# Mutating an antibody Fv against a DUF2489 domain-containing protein

The target was a DUF2489 domain-containing protein from Betaproteobacteria.

Target sequence: MSLDDFLKWLPPILVVLGWIVVNWQNDKRELRKEARTLIDAAKKSVGEIAVKAVNYHVDGQHGLAFEIKAGLDALEIECERLPFFVVKNSPLMGAHVAFSDAVTGGDFEATAPAKKAPNSPEVATILRTRTEMLAELERVFRVHYLGRGGSRHPWG

Starting Fv (heavy chain H: and light chain L:, each numbered sequentially; target residues carry no prefix): VH: EVQLVESGGGLVQPGGSLRLSCATSGYSFHLNYFHWMRQAPGKGLEWVAGINDTTGETSHNQRFMDRFTISVDKSTSTAYMQMNSLRAEDTAVYYCARSRTYRRTPSSGIFFVWGQGTLVTVSS VL: DIQMTQSPSSLSASVGDRVTITCRASQDIGIGLNWYQQKPGKAPKLLIYYAYYLRSGVPSRFSGSGSGTDYTLTISSLQPEDFATYYCQQSGTDSPTFGQGTKVEIK

The two are predicted to dock like this:
Amino acid sequence: MSLDDFLKWLPPILVVLGWIVVNWQNDKRELRKEARTLIDAAKKSVGEIAVKAVNYHVDGQHGLAFEIKAGLDALEIECERLPFFVVKNSPLMGAHVAFSDAVTGGDFEATAPAKKAPNSPEVATILRTRTEMLAELERVFRVHYLGRGGSRHPWG
Amino acid sequence: EVQLVESGGGLVQPGGSLRLSCATSGYSFHLNYFHWMRQAPGKGLEWVAGINDTTGETSHNQRFMDRFTISVDKSTSTAYMQMNSLRAEDTAVYYCARSRTYRRTPSSGIFFVWGQGTLVTVSS
Amino acid sequence: DIQMTQSPSSLSASVGDRVTITCRASQDIGIGLNWYQQKPGKAPKLLIYYAYYLRSGVPSRFSGSGSGTDYTLTISSLQPEDFATYYCQQSGTDSPTFGQGTKVEIK
Repeated sequence: MSLDDFLKWLPPILVVLGWIVVNWQNDKRELRKEARTLIDAAKKSVGEIAVKAVNYHVDGQHGLAFEIKAGLDALEIECERLPFFVVKNSPLMGAHVAFSDAVTGGDFEATAPAKKAPNSPEVATILRTRTEMLAELERVFRVHYLGRGGSRHPWG
Repeated sequence: EVQLVESGGGLVQPGGSLRLSCATSGYSFHLNYFHWMRQAPGKGLEWVAGINDTTGETSHNQRFMDRFTISVDKSTSTAYMQMNSLRAEDTAVYYCARSRTYRRTPSSGIFFVWGQGTLVTVSS
Repeated sequence: DIQMTQSPSSLSASVGDRVTITCRASQDIGIGLNWYQQKPGKAPKLLIYYAYYLRSGVPSRFSGSGSGTDYTLTISSLQPEDFATYYCQQSGTDSPTFGQGTKVEIK
């Protein structure tokens, strides 16, 4: 192949390579959007569970027990769709366990649960673990879906 | 509030058998594993065995040559450990504990709830 | 099996002292390290799990840190009720193992 033949084909080859790069960048953008949606759904679930848990423990709304349990199960399923939740001893797994323990701790579903004060250690632990879970979900998005590392294999 | 009550300990001759029981009272959200730990007098803690009360899957400390068999009765939320061919070195306080099931991984071996223990003495 | 080595084996301290107990795993267990307190004649009590999460109801003077193979339990200001034996325990494998314990005694 002569140099002249190579140069005749170089412009169309570069155009095709350009289309490939654009498609790759679009795929990365779509994966990031899906991850954002999953993380926002999980954060909403965490917030809703925490509100129900406070109403359960502080206001004595003990009829919320099934909703709290179903919410925790749904949250686990949502988190399992994130690639780093299933990694053994991951920080996200730890945050999820801590939140679940706080919400269902104490006299949860005891025969005669006592109302807790809003400033009780139990309520403080629920609110702290909620905040930690929300922060960990954002860290997962930031580390794995923003920048170079997060845009390649977001789903394990 | 979750509480665990162990029973079945006592004095037994070498070569004898005992069956330990661990009954759960109260709610146990995702506390799907029962575990047995033991502590010889003046010694540290040692994990003996565990069972998932939902799947029936068991795990055993390999140091105990299958002399100890763990089982569960889901309807009564009670775990059992059958101890056979007992030896003097098996003398210990046996604790029941429960852990949560998250992804069925080894990291789910966090012992959130403990019983008060039952003493097993193996002596002639 | 993963060997867990605690240091020191025992220590004497006064009320108000800062106490530090270390635990080393024979291999990487990530954050799969838990801390228990045991008083004489009583069952162990979970203090900290996943290296640094404080169990509900445990005083904030207890804290944990570390990852990989090296972990630390810290009591920022020792109280009379803190004199006990402390155990680390790994949950990074299917076969949990405990450290040998650290006895914290009154000086």

All structures and outcomes here were predicted by computation, and none was tested experimentally.

1. H:T101N/H:P106Y/L:G32N was predicted to be neutral relative to the starting design. L:N32 hydrogen-bonded to N89, which the glycine had only grazed, but H:Y106 lost the proline's contact with K88 and H:N101 made no lasting contact. Elsewhere, H:R104 gained a salt bridge to E80, and backbone hydrogen bonds linked L:S56 to D101 and L:G92 to K88. These added polar contacts brought no net gain, and the starting design remained the current lead.

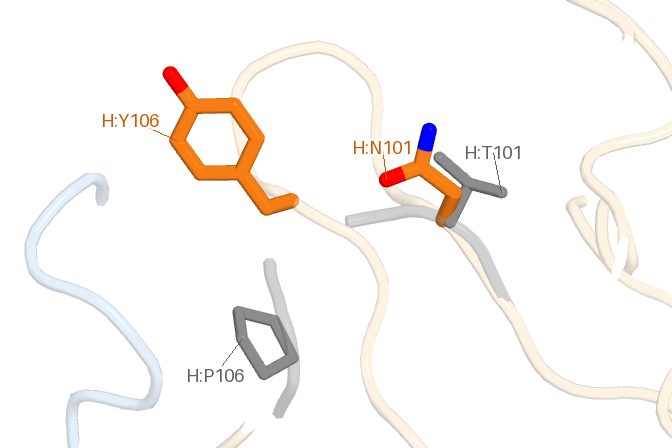
H:P106Y and H:T101N, with the old binder overlaid on the new pose and no target residue near enough to draw; close-ups show old side chains in gray, new ones in orange and target residues in blue. Only one of the repeated predictions is pictured each time, with dashes for its possible hydrogen bonds; the text goes by what most predictions agree on, which may be fewer bonds.

2. H:R103N/H:F112Y/L:Y50S was predicted to bind more weakly. In the current lead, H:R103 formed a salt bridge with E80, H:F112 lay against V97 and D101, and L:Y50 covered N89, G94 and V97. The variant could not be placed reliably on the target. Losing the charge pair and the L:Y50 ring were both plausible causes, but their effects could not be separated.

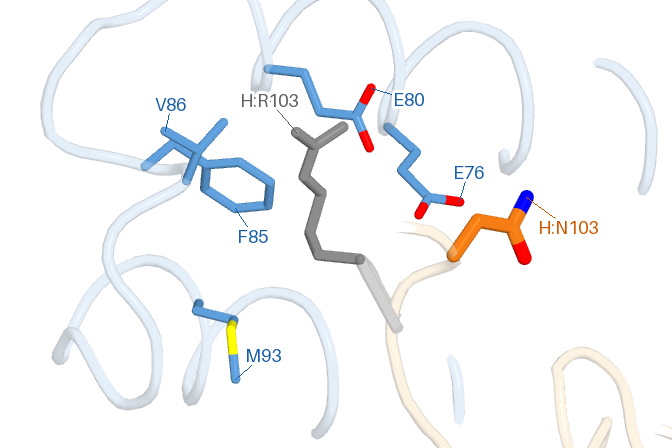
H:R103N beside target residues E76, E80, V86 and M93.

3. L:I29F/L:Y53F was a poorer predicted binder, and its position on the target was uncertain. L:I29 in CDR-L1 had only brushed N89, while L:Y53 in CDR-L2 had rested on G94 and A98. Phenylalanine kept that ring, so the old contacts did not explain the decline. The missing hydroxyl may have mattered, or the bulkier residue at L:29 may have disturbed its loop.

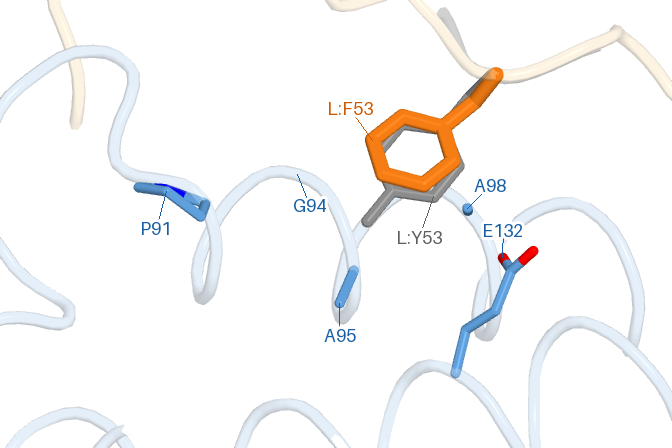
L:Y53F overlaid on the earlier design's pose, near G94, A95, A98 and E132.

4. With H:F112R/L:I31K, predicted affinity fell. Both mutations replaced a hydrophobic side chain with a long, positive one: H:F112 had contacted V97 and D101, and L:I31 had leaned on N89. Arginine might seem a natural partner for D101, but H:R100 and L:R55 already paired with that aspartate, so further charge may have crowded the site. No dependable pose emerged to test that idea.

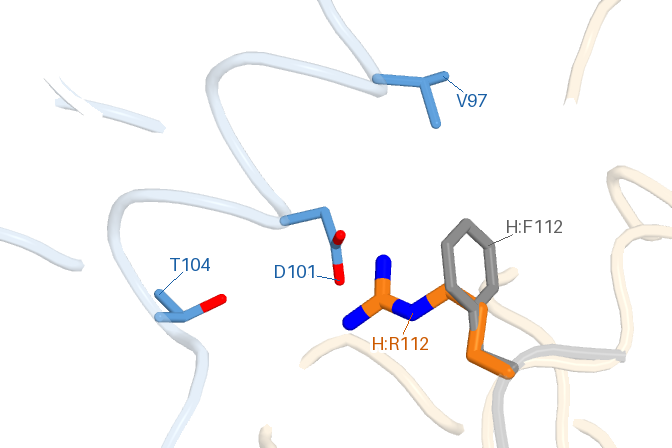
H:F112R overlaid on the earlier design's pose, near V97, D101 and T104.

5. L:Y50R/L:S56R/L:G92S was predicted to be deleterious and also lacked a well-defined binding mode. L:S56 had been at the fringe of D101 and T125, and L:G92 at the fringe of K88 and N89, so the main contact at stake was that of L:Y50. Both replacements of this tyrosine had now accompanied a decline, suggesting that the uncharged N89, G94 and V97 surface preferred a flat ring, although neither was tested alone.

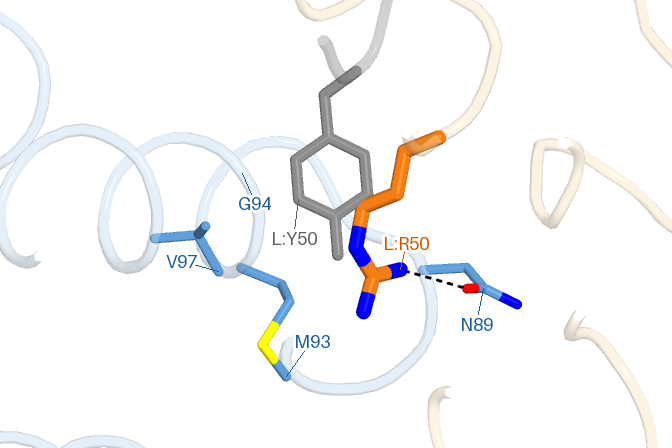
L:Y50R with target residues N89, M93, G94 and V97.

6. H:F29Y/H:H30K/H:P106G was predicted to bind more tightly and became the current lead. In CDR-H1, H:Y29 kept the phenylalanine's packing with K69 and L72, reached T104 and hydrogen-bonded to D73. H:K30 replaced the histidine's hydrogen bond to D73 with salt bridges to both D73 and E76, a good match of a flexible amine to neighboring carboxylates. H:G106 gave up the proline's contact with K88. The CDR-H1 changes offered the likeliest explanation, though glycine could also have relaxed CDR-H3.

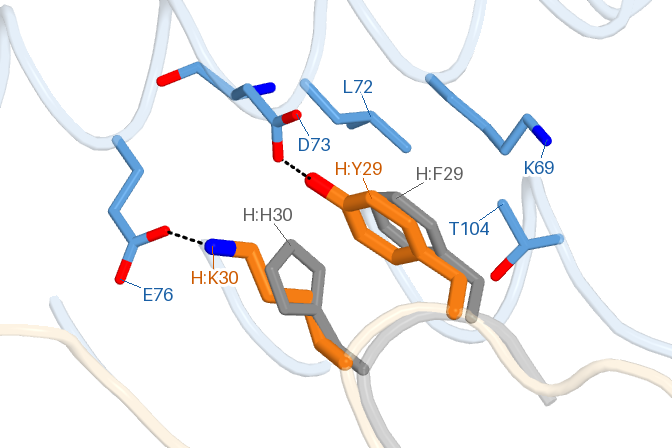
H:F29Y and H:H30K among K69, L72, D73, E76 and T104.

7. H:F112S/L:S56K left predicted affinity about the same and was not carried forward. H:S112 lost the phenylalanine's contacts with V97 and D101, while L:K56 exchanged the serine's hydrogen bond to D101 for a salt bridge with E122. L:R55 and L:Y49 also lost contacts with D101, and L:I31 took over from L:Y50 against N89. Gains and losses apparently balanced, and the ring at H:112 was dispensable, at least in this combination.

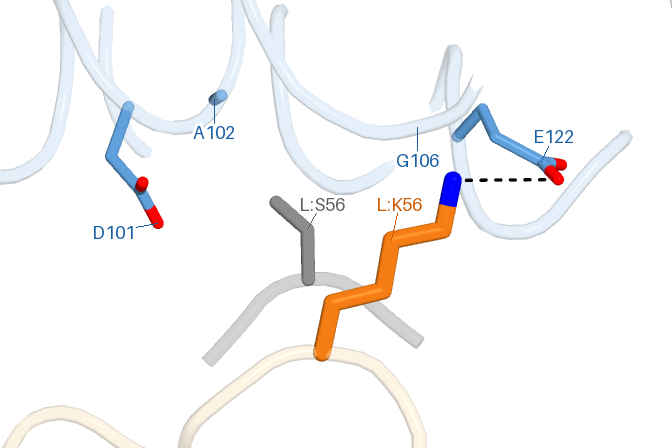
L:S56K near target residues D101 and E122.

8. The modelled interface improved with H:T54N/H:Y102L, which became the current lead. Neither residue at H:54, in CDR-H2, engaged the target consistently. In CDR-H3, H:Y102 had contacted E76, M93 and V97, and leucine retained the hydrophobic pair M93 and V97. H:R103 gained contact with I77, and L:I31 with N89. A smaller aliphatic side chain may have let the loop settle more comfortably, but an indirect contribution from H:N54 could not be excluded.

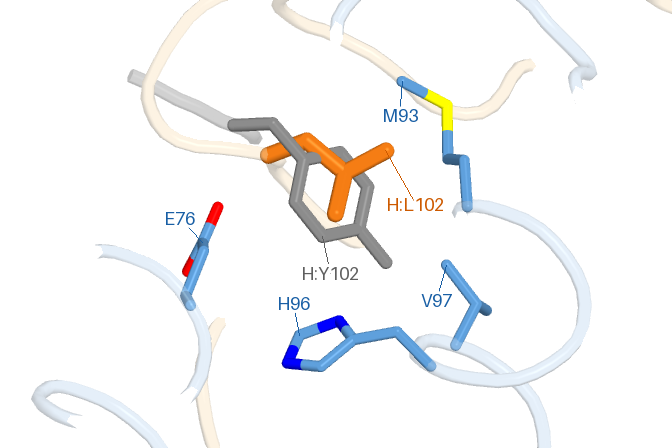
H:Y102L with E76, M93, H96 and V97.

9. Predicted affinity fell sharply with L:Y49N/L:Y53K. The framework residue L:Y49 had lain against A98 and D101 and hydrogen-bonded to the latter, while L:Y53 had spread over G94, A95, A98 and E132. The variant had no trustworthy pose. Glycine and alanine leave a helix face open to broad aromatic rings, and neither asparagine nor lysine was likely to cover it as well, even with E132 available as a charge partner.

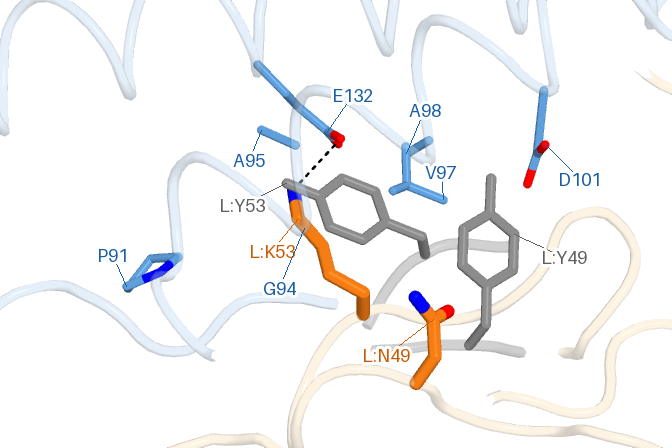
L:Y49N and L:Y53K beside G94, A95, A98, D101 and E132.

10. L:G30W/L:I31S/L:T93D was predicted to be neutral, so the current lead stood. L:W30 reached P154 and W155 near the target's C-terminus, where glycine had made no persistent contact, but L:S31 lost the isoleucine's contact with N89. L:D93 stayed as marginal to K88 as the threonine had been, despite its complementary charge. The new packing may simply have offset the old.

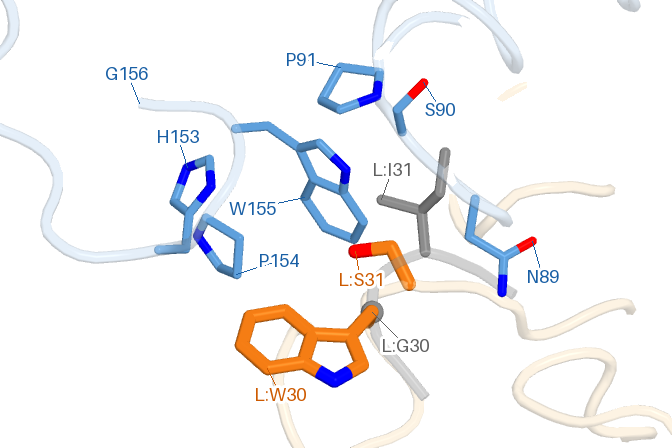
L:G30W and L:I31S near N89, P154 and W155.

11. The modelled interface deteriorated with L:I31Y/L:G92Q/L:D94W. L:Y31 contacted W155 instead of N89, and L:Q92 turned a glancing contact into a hydrogen bond with N89. L:W94 lost the aspartate's salt bridge to K88 and found no replacement. Although H:S107 and L:S91 gained backbone hydrogen bonds to K88, the lost charge pair in CDR-L3 was a plausible cost, as was the extra bulk beside this target loop.

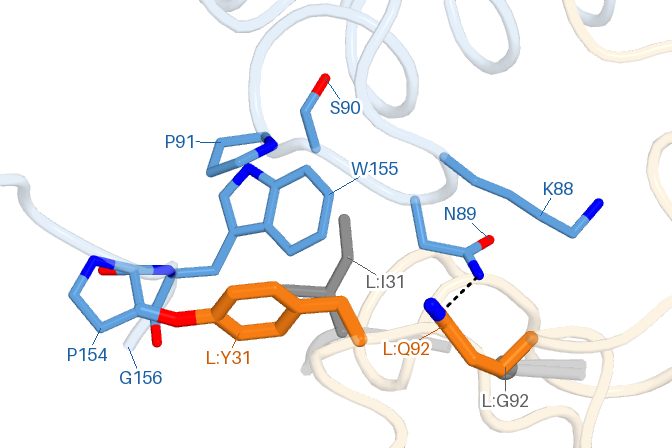
L:I31Y and L:G92Q near K88, N89, P154 and W155.

12. H:Y27R/L:G32R was a much poorer predicted binder. H:Y27 had contacted K69 and E109; arginine formed a salt bridge with E109 but lost the like-charged K69. L:R32 only skimmed K88 and N89. The Fv shifted on the target, H:R100 lost its packing against D101, and H:R104 lost both its salt bridge to E80 and its contact with V86. Either arginine, each near a target lysine, might have driven the shift, which the new salt bridge did not make up for.

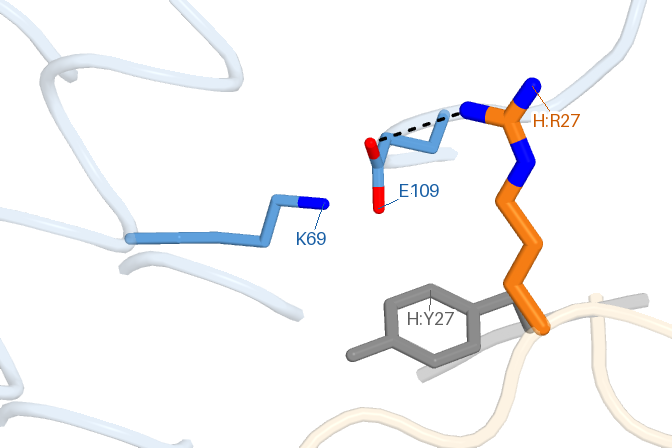
H:Y27R with target residues K69 and E109.

13. H:S107D/H:S108T was predicted to be beneficial and became the current lead. H:D107 made a backbone hydrogen bond to K88, which the serine had scarcely reached, and H:T108 came into light contact with K88 and V97. H:L102 also gained contact with E76. No salt bridge appeared between H:D107 and K88, so the benefit may have come from better positioning of CDR-H3, perhaps helped by general charge attraction.

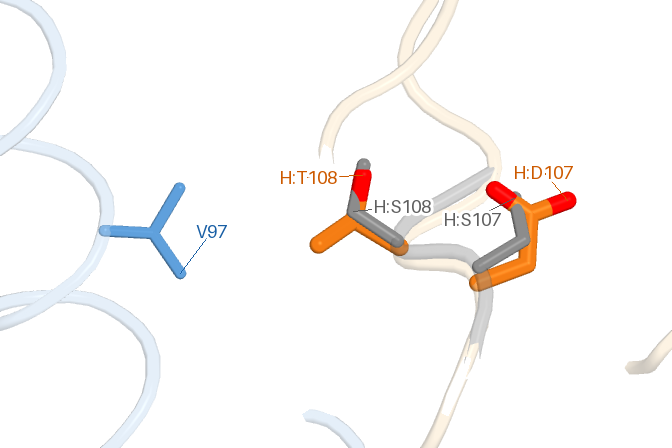
H:S107D and H:S108T, with target residue V97.

14. H:T105V/L:S95V made essentially no difference to predicted affinity and was not retained. H:V105, similar in shape to threonine, kept the contacts with V86 and M93 and added K88. L:95 stayed out of regular contact with the target. The hydroxyl at H:105 therefore seemed unnecessary, but the more hydrophobic residue offered no evident advantage.

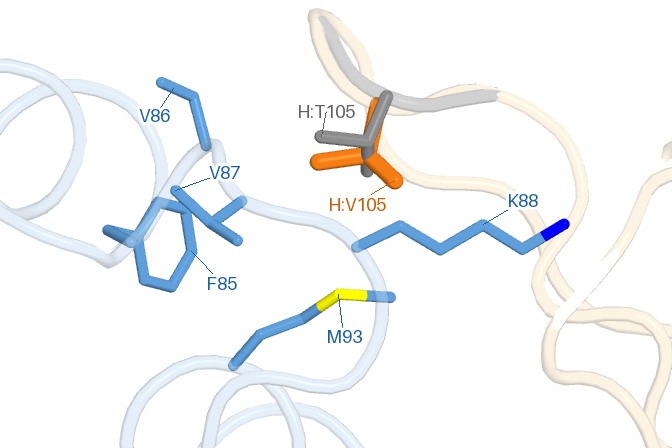
H:T105V beside V86, K88 and M93.

The best design was variant 13, carrying H:F29Y/H:H30K/H:T54N/H:Y102L/H:P106G/H:S107D/H:S108T and an unchanged light chain. It was a far better predicted binder than the starting Fv, with a confidently modelled interface.

Final sequence: VH: EVQLVESGGGLVQPGGSLRLSCATSGYSYKLNYFHWMRQAPGKGLEWVAGINDNTGETSHNQRFMDRFTISVDKSTSTAYMQMNSLRAEDTAVYYCARSRTLRRTGDTGIFFVWGQGTLVTVSS VL: DIQMTQSPSSLSASVGDRVTITCRASQDIGIGLNWYQQKPGKAPKLLIYYAYYLRSGVPSRFSGSGSGTDYTLTISSLQPEDFATYYCQQSGTDSPTFGQGTKVEIK

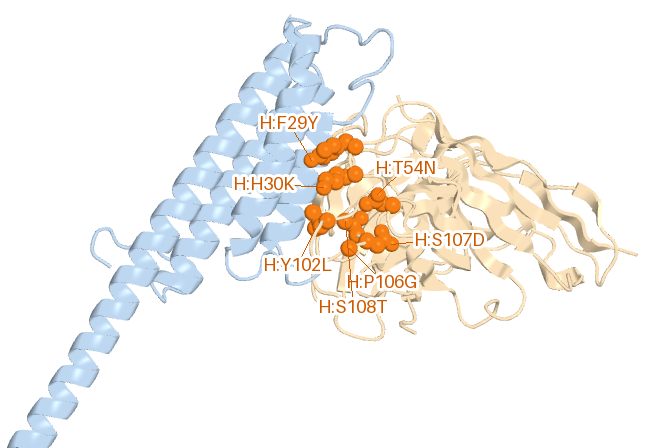
The final complex, with the target in pale blue, the binder in pale orange and side chains that differ from the start as orange spheres.

Because mutations were always combined, preferences at single positions remained inferences. The predictions favored positive side chains facing the target's acidic helical residues: H:K30 at D73 and E76, H:R103 at E80, and H:R100 and L:R55 at D101. They favored tyrosines at H:27 and H:29 around K69, and at L:49, L:50 and L:53 over the helix face from G94 to D101. The hydrophobic patch of V86, M93 and V97 suited leucine at H:102 and threonine or valine at H:105. At the K88 and N89 loop, the favored arrangement used backbone hydrogen bonds from H:D107 and L:S91, with the acidic L:D94 retained.

The predictions argued against replacing the interface tyrosines, especially with charged or small polar residues, and against removing the charges at H:103 or L:94 or placing basic residues at L:31 or L:32. Extra contacts with E122 or the C-terminal tail brought no net predicted gain in variants that gave up established ones.